Designing a small binder for a LuxR family transcriptional regulator

The site on this target, a bacterial LuxR family transcriptional regulator, poses a mixed chemical problem. Its strands display nonpolar side chains interspersed with threonines and an arginine, while nearby loops offer backbone groups for hydrogen bonding. A binder has to cover the greasy surface without leaving polar atoms buried and unpaired.

Target sequence: MKALLGTLLLAAAVPAAAGPAPASPLLGSWSVDLTRLPIPPEARPKSVTITYSDAGAGKWRADVVVMRPDGSKDHAESVYPLDGTSVPVTGNFEADTTAARLPEANVMIMALAKGGIPASTRIYAVAPDGKTMTETAVYFRDGQPVMRTNYFTRVK

Starting binder, 87 residues: MKLLKKLVLLANVYAYKGKKAVAKIDYTFDEDGLEIKFEFKNGSFEVIGKKNKLKADLDGKKIEVEYKTEEELDEKLKELIEYLEKQ

Here is the predicted structure of the unmutated complex.
């Protein structure tokens, strides 16, 4: 739970301006496949939803909503550019900076840090069908590198 | 996508061991492969994964490794990661 929750802290809702520009298939809302999480069923969140939206001015907004087993919700939010430049994140979660870049229209690399120390780097990739997204997270646990892949399905 | 994940893993090990938060990510992709550069406040890590070669620049220390197969690349990456972990 902690590693998944602590490293998904990207964040919040801003009404998207309607625009004619081609959208990345990453834009939209994504729900995690809970059955593939590497944690016991009783410890799993009830849901994890990531929403990526266009925040204008070359920036994106990310909203991550986690519903805990007791029904309570956490909501992490951030607005960031896509040029790879590190910026502060305002969601006040497990990371205080993010740097993000899209090497391809369907792939995003995001480097997260807290207190000047790397927290994780994540690669989001949307499959050709536009309906599934993988999140490959690289982080450290007890001084050892860990790479894990989580699976999301498009909600809408 | 496999090469991107491998290079990101290596870059992250380097950044973590040096306790260096990324200030900027640069990325170049072409027919021959990809190049990732992580810029930090006081240095950089650049890794280039082109056909049959993995090149890394660790603050001016250049490392070049050749491989023929995906399995061999994985073995070389494990060696580099172990090297970085001992630093």
């Amino acid at each position: 739970m902690k590693a998944l929750l602590g490293t998904l802290l990207l964040a919040a809702a801003v009404p998207a301006a309607a625009g004619p520009a081609p959208a990345s298939p990453l834009l939209g809302s994504w729900s995690v496949d809970l059955t593939r999480l590497p944690i016991p069923p009783e410890a799993r969140p009830k849901s994890v939803t990531i929403t990526y939206s266009d925040a204008g001015a070359g920036k994106w907004r990310a909203d991550v909503v986690v519903m805990r087993p007791d029904g309570s919700k956490d909501h992490a939010e951030s607005v960031y550019p896509l040029d790879g430049t590190s910026v502060p994140v305002t969601g006040n979660f497990e990371a205080d900076t993010t740097a993000a870049r899209l090497p391809e229209a369907n792939v995003m690399i995001m480097a997260l840090a807290k207190g000047g120390i790397p927290a994780s780097t994540r690669i989001y990739a949307v499959a050709p069908d536009g309906k599934t997204m993988t999140e490959t997270a690289v982080y450290f646990r007890d001084g050892q590198p860990v790479m894990r892949t989580n699976y999301f399905t498009r909600v809408k | 996508m496999k090469l991107l994940k491998k290079l990101v893993l290596l870059a992250n090990v380097y950044a973590y061991k040096g306790k260096k938060a990324v200030a900027k990510i640069d990325y170049t992709f072409d027919e021959d492969g990809l190049e990732i550069k992580f810029e930090f406040k006081n240095g950089s890590f650049e890794v280039i994964g082109k056909k049959n070669k993995l090149k890394a620049d660790l603050d001016g220390k250049k490392i070049e490794v050749e491989y023929k197969t995906e399995e061999e690349l994985d073995e070389k990456l494990k060696e580099l990661i172990e090297y970085l972990e001992k630093q």

The binder begins with its first helix lying across the target's Thr121, Ile123, Val138 and Phe140. A loop then passes the target's Gly116 and leads into the binder's first strand, which makes backbone hydrogen bonds to the target's Gly84 and Ser86.

All structures and changes in binding here are predictions, not measurements. Each step makes one or two substitutions in the best design so far and is judged against it.

Q: Would A23K/I25L make the binder better in the prediction?

A: Probably, yes. Both positions lie in the binder's first strand and keep their backbone hydrogen bonds, Lys23 to the target's Ser86 and Leu25 to its Gly84. Ile25 rested on the target's Ala99, whereas Leu25 reaches Arg101 and Ile109. Leucine branches farther from the backbone, which may help, though the credit cannot be divided between the substitutions. Both carry forward, despite the loss of a hydrogen bond from the binder's Lys5 to the target's Thr136.

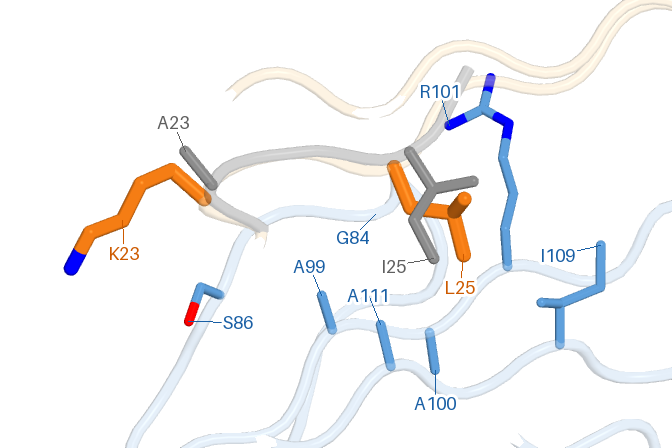
A23K/I25L near the target's Gly84, Ser86, Ala99, Arg101 and Ile109, with old side chains in gray, new ones in orange and target residues in blue. Here and below, any dashes link polar atoms that lie close in one sampled model; a bond that most other predictions lack is treated as absent in the text.

Q: Does the L4I/K19V variant retain, exceed or fall short of the predicted binding of the best design so far?

A: It is predicted to fall short, and is dropped. In the binder's first helix, Leu4 touches the target's Ile109 and Ile123, but Ile4 reaches only Ile109. In the loop, Val19 meets the target's Ile117 just as Lys19 does. The binder's Ala21 also loses its backbone hydrogen bond to the target's Gly116. Thinner helix packing or a disturbed loop could each account for the decline.

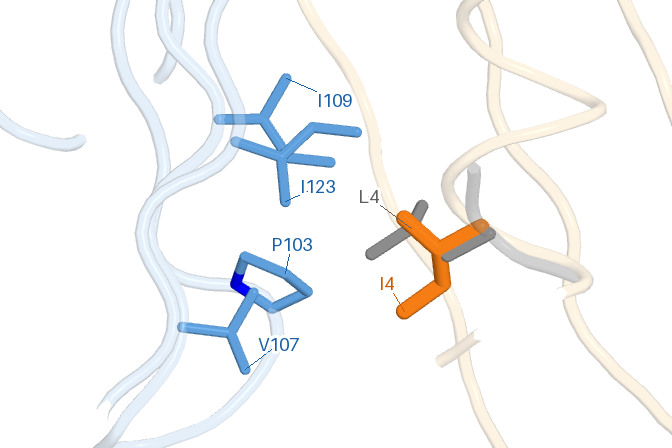
L4I beside the target's Val107, Ile109 and Ile123.

Q: Is K5V/V22L favourable or unfavourable for predicted binding?

A: Strongly unfavourable in the model, so neither stays. The long stem of the binder's Lys5 lies against the target's Ile123, Thr136 and Met147, and the shorter valine misses Met147. The binder's loop residue Val22 sits against the target's Ala111, while leucine only grazes it and its neighbours. Either change could be responsible, and new contacts from the binder's Tyr27 to the target's Arg101 and Leu102 do not compensate.

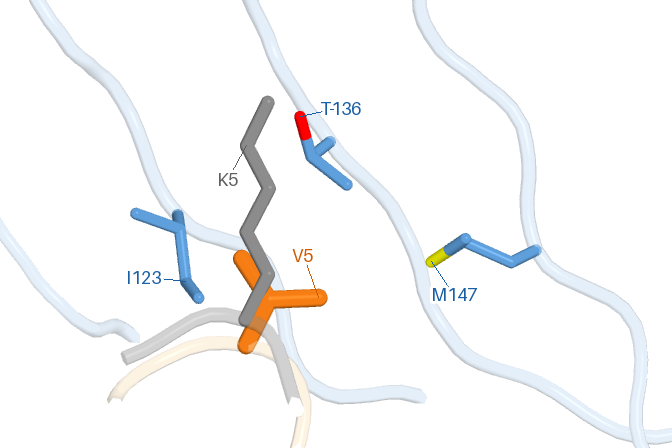
K5V beside the target's Ile123, Thr136 and Met147.

Q: What is the expected binding outcome of A15S?

A: Likely improved, and Ser15 is carried forward. This position in the binder's first helix only brushes the target's Pro118, as alanine or as serine. Farther away, the binder's Tyr27 gains contact with the target's Arg101. The added hydroxyl has no evident target partner, so the local contacts leave the gain unexplained.

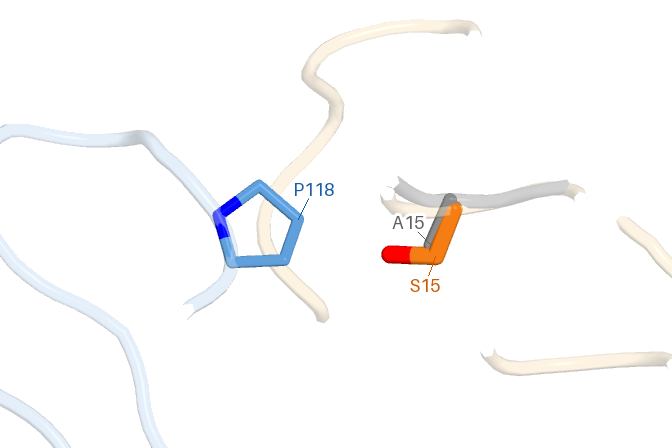
A15S beside the target's Pro118.

Q: K20Y: keep or toss, going by predicted binding?

A: Toss; predicted binding worsens greatly. Lys20, in the binder's loop, makes only glancing contact with the target's Gly116 and Pro118. With tyrosine there, the model finds no dependable placement for the binder. A bulky ring may disturb the loop, but there are no reliable new contacts against which to check that idea.

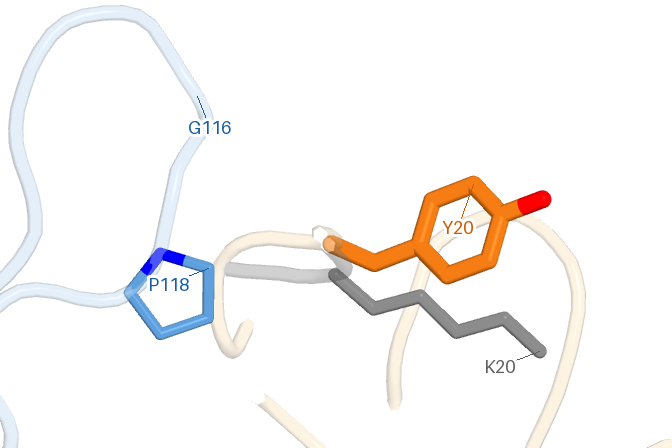
K20Y near the target's Gly116 and Pro118.

Q: Would K5R/F38L be expected to make the binder better?

A: Probably not; it looks unchanged, and the pair is not adopted. Of the target residues that the binder's Lys5 touches, Arg5 keeps Met147 and gives up Ile123 and Thr136. Phe38, in the binder's second strand, skims the target's Thr121, and Leu38 has no lasting contact. Meanwhile the binder's Leu25 trades the target's Ile109 for Gly84, Ala99 and Ala111. These gains and losses may roughly cancel.

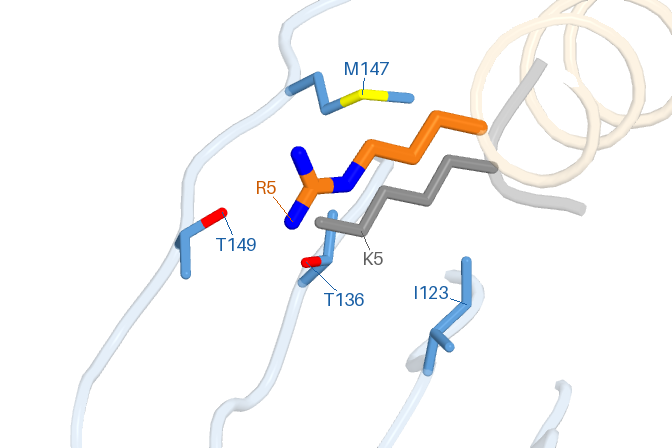
K5R among the target's Ile123, Thr136, Met147 and Thr149.

Q: Does L4E/A21P retain, exceed or fall short of the modelled binding of the best design so far?

A: It is predicted to fall far short and is discarded. The binder's Leu4 lies on the target's Ile109 and Ile123, and its Ala21 bonds backbone to backbone with the target's Gly116. The variant has no trustworthy bound structure. Glutamate would bring a charge to a greasy patch, and proline has no backbone NH and restricts the loop's shape. Either might be enough to cause the loss.

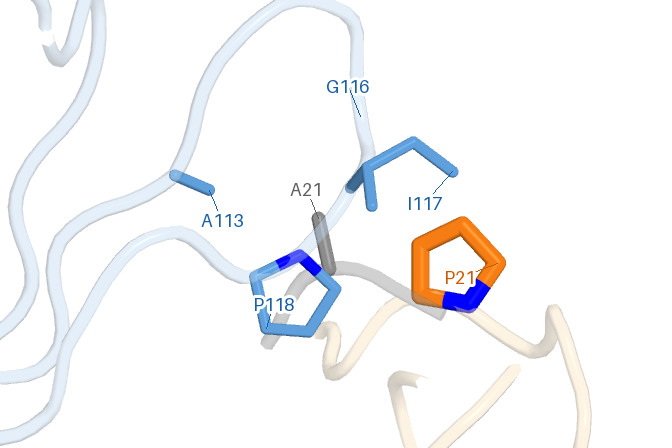
A21P near the target's Ala113, Gly116, Ile117 and Pro118.

Q: Is L25I/D26E predicted to be favourable or unfavourable for binding?

A: Neither; it looks neutral, so the best design so far stands. The binder's Ile25 keeps leucine's contacts with the target's Gly84, Arg101 and Ile109 and adds Ala99. Next along the strand, Glu26 forms a salt bridge with the target's Arg101, as Asp26 does. The chemistry is largely conserved. Isoleucine's reach here also cautions against crediting leucine's shape for the first step.

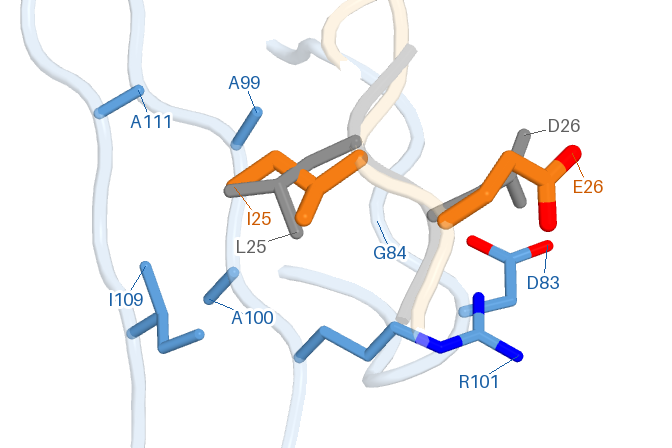
L25I/D26E beside the target's Gly84, Ala99, Arg101 and Ile109.

Q: What binding outcome is expected for N12S/D26E?

A: Likely improved, and both are kept. In the binder's first helix, Ser12 preserves the hydrogen bond that Asn12 makes to the target's Thr121, along with contact to Val138. The binder's Leu9 now reaches Val138 too. Glu26 barely meets the target's Arg101 in this model, so a better salt bridge is an unlikely explanation. A smaller residue at 12 may let the helix settle, but this pairing does not isolate it.

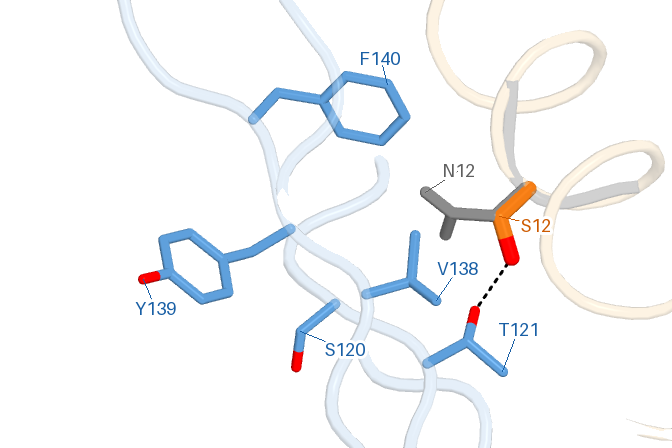
N12S beside the target's Thr121, Val138 and Phe140.

Q: Y16K/L25I: keep or toss, on predicted binding?

A: Toss; modelled binding drops sharply. The binder's Tyr16 lays its ring against the target's Phe140. Lys16 still touches Phe140 and adds a hydrogen bond to the backbone of the target's Pro118, but a flexible charged chain may be a poor replacement for an aromatic face. The binder's Ile25 keeps leucine's contacts and adds the target's Ala99. Since Ile25 was tolerated alongside Glu26 earlier, suspicion falls mainly on Lys16.

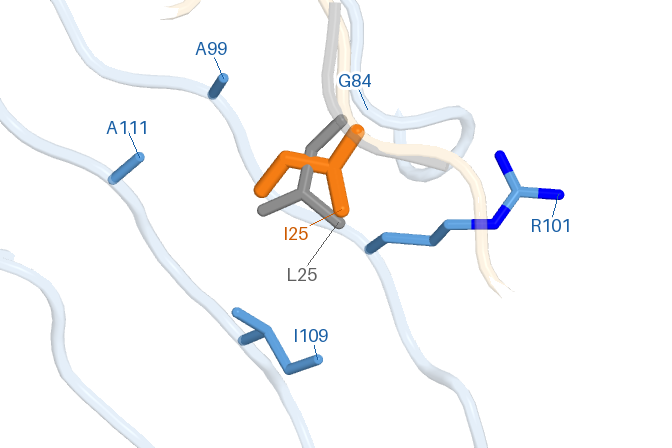
L25I beside the target's Gly84, Ala99, Arg101 and Ile109.

Q: Would V22F make the binder better, according to the model?

A: Probably not; it looks much worse, and valine stays. The binder's Phe22 keeps valine's contact with the target's Ala111 and extends to Ala99, so extra contact is no guarantee of benefit. Leucine here was also part of a large predicted loss. Both results suggest that the loop has room for only a compact side chain at this position.

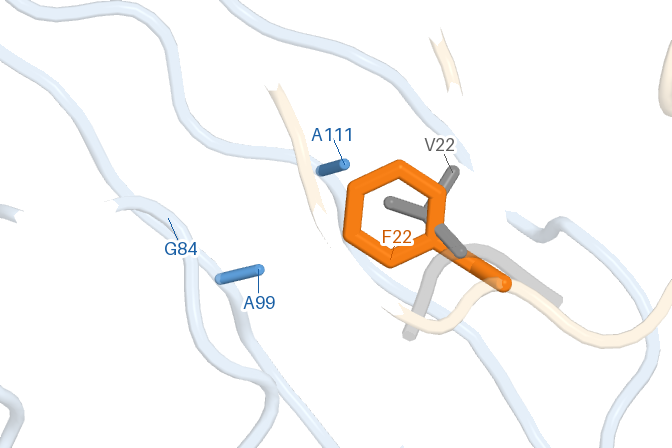
V22F beside the target's Gly84, Ala99 and Ala111.

Q: Does M1F retain, exceed or fall short of the computed binding of the best design so far?

A: It falls short in the prediction and is set aside. At the binder's N-terminus, Met1 touches the target's Val107, and Phe1 touches both Val107 and Ala125. However, the binder's Lys5 loses contact with the target's Ile123. The rigid ring may nudge the start of the helix out of place, where methionine can bend to fit.

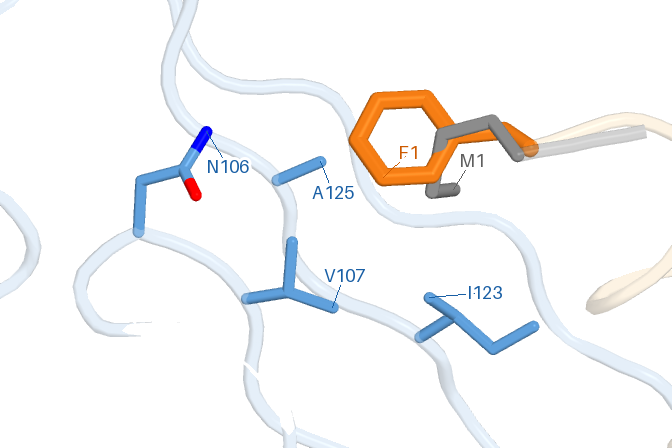
M1F near the target's Val107, Ile123 and Ala125.

Q: In the prediction, is S12T/F38L favourable or unfavourable for binding?

A: Neither; it appears neutral and is not carried forward. The binder's Thr12 keeps serine's hydrogen bond to the target's Thr121 and its contact with Val138, and now also presses against Thr121 and Phe140. The binder's Leu38 again gives up phenylalanine's faint contact with Thr121. Position 12 seems able to accept an extra methyl group, with no clear reward.

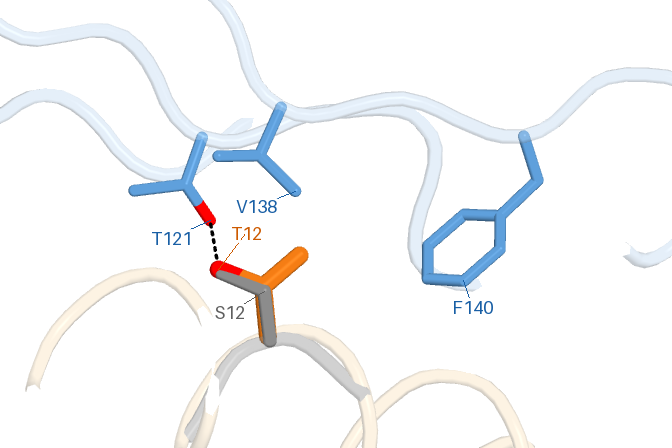
S12T beside the target's Thr121, Val138 and Phe140.

Q: What is the expected effect of Y16W/K24N on binding?

A: Likely impaired, so both are dropped. The binder's Trp16 meets the target's Phe140, as tyrosine does. On the binder's first strand, Lys24 lies along the target's Asp83, Gly84 and Thr85, whereas Asn24 makes just a hydrogen bond to the Thr85 backbone. Losing that packing and a positive charge near Asp83 may be costly, but the larger ring at 16 could also contribute.

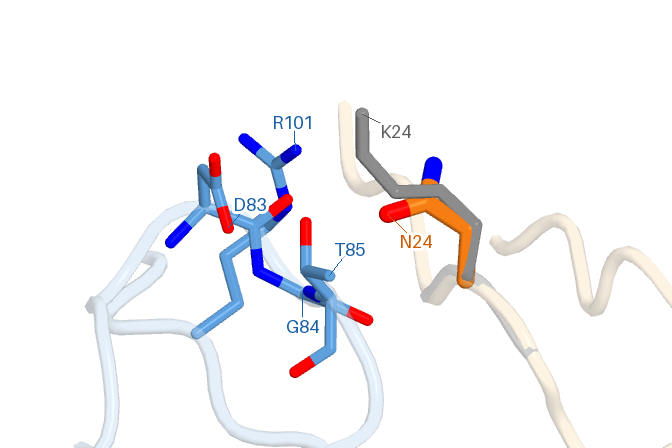
K24N near the target's Asp83, Gly84, Thr85 and Arg101.

Q: F29G/E85L: keep or toss, as far as predicted binding goes?

A: Keep both; predicted binding improves. Position 29, in the binder's first strand, has no consistent target contact as phenylalanine or glycine. In its second helix, Glu85 lightly brushes the target's Gln144 and Pro145, and Leu85 brushes these and Gly143. The binder's Lys19 loses contact with the target's Ile117. These contacts do not explain the gain, which might arise from changes within the binder itself.

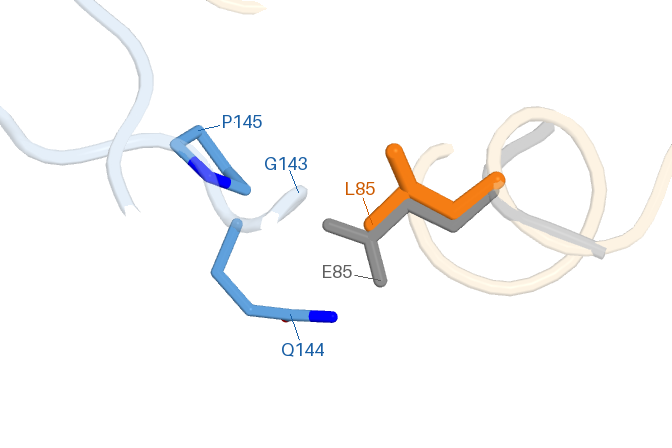
E85L near the target's Gly143, Gln144 and Pro145.

Q: Would E31N make the binder better in the model?

A: Probably not; it looks unchanged, and Glu31 stays. Neither glutamate nor asparagine in this binder loop holds a contact with the target, which is consistent with the charge mattering little here.

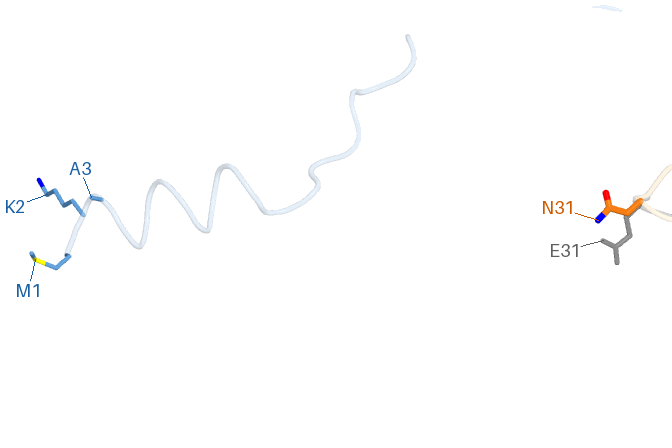
E31N with the target's Met1, Lys2 and Ala3.

The best design overall is the one produced by F29G/E85L. It carries N12S/A15S/A23K/I25L/D26E/F29G/E85L, has a confidently modelled interface, and is predicted to bind far better than the starting design.

Final sequence: MKLLKKLVLLASVYSYKGKKAVKKLEYTGDEDGLEIKFEFKNGSFEVIGKKNKLKADLDGKKIEVEYKTEEELDEKLKELIEYLLKQ

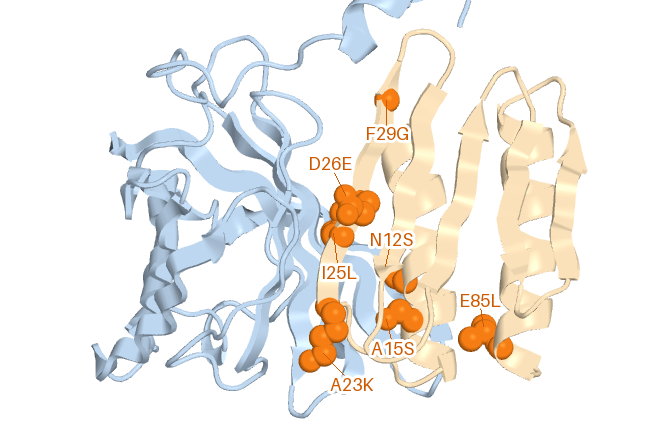
The final complex, with the target in pale blue, the binder in pale orange and side chains that differ from the start as orange spheres.

For this target, the predictions favor a helix that presents nonpolar surface to the strands. The binder's Leu4, Val8 and the stem of Lys5 cover the target's Ile123, while its Leu9 and Val13 extend the cover over Val138, Phe140, Pro145 and Met147. Binder position 12 suits a small hydroxyl side chain that bonds to the target's Thr121. Tyrosine is the best-supported choice at 16, against the target's Phe140, and flexible methionine is preferred to phenylalanine at 1.

In the binder's loop and strand, the predictions favor preserving backbone hydrogen bonds from positions 21, 23 and 25 to the target's Gly116, Ser86 and Gly84. They support compact valine at 22, lysine at 24, leucine or isoleucine at 25, and an acidic residue at 26 near the target's Arg101. They argue against aromatic bulk at 20 and 22 and, less certainly because the changes came in pairs, against charge at 4 or 16, valine at 5 and proline at 21.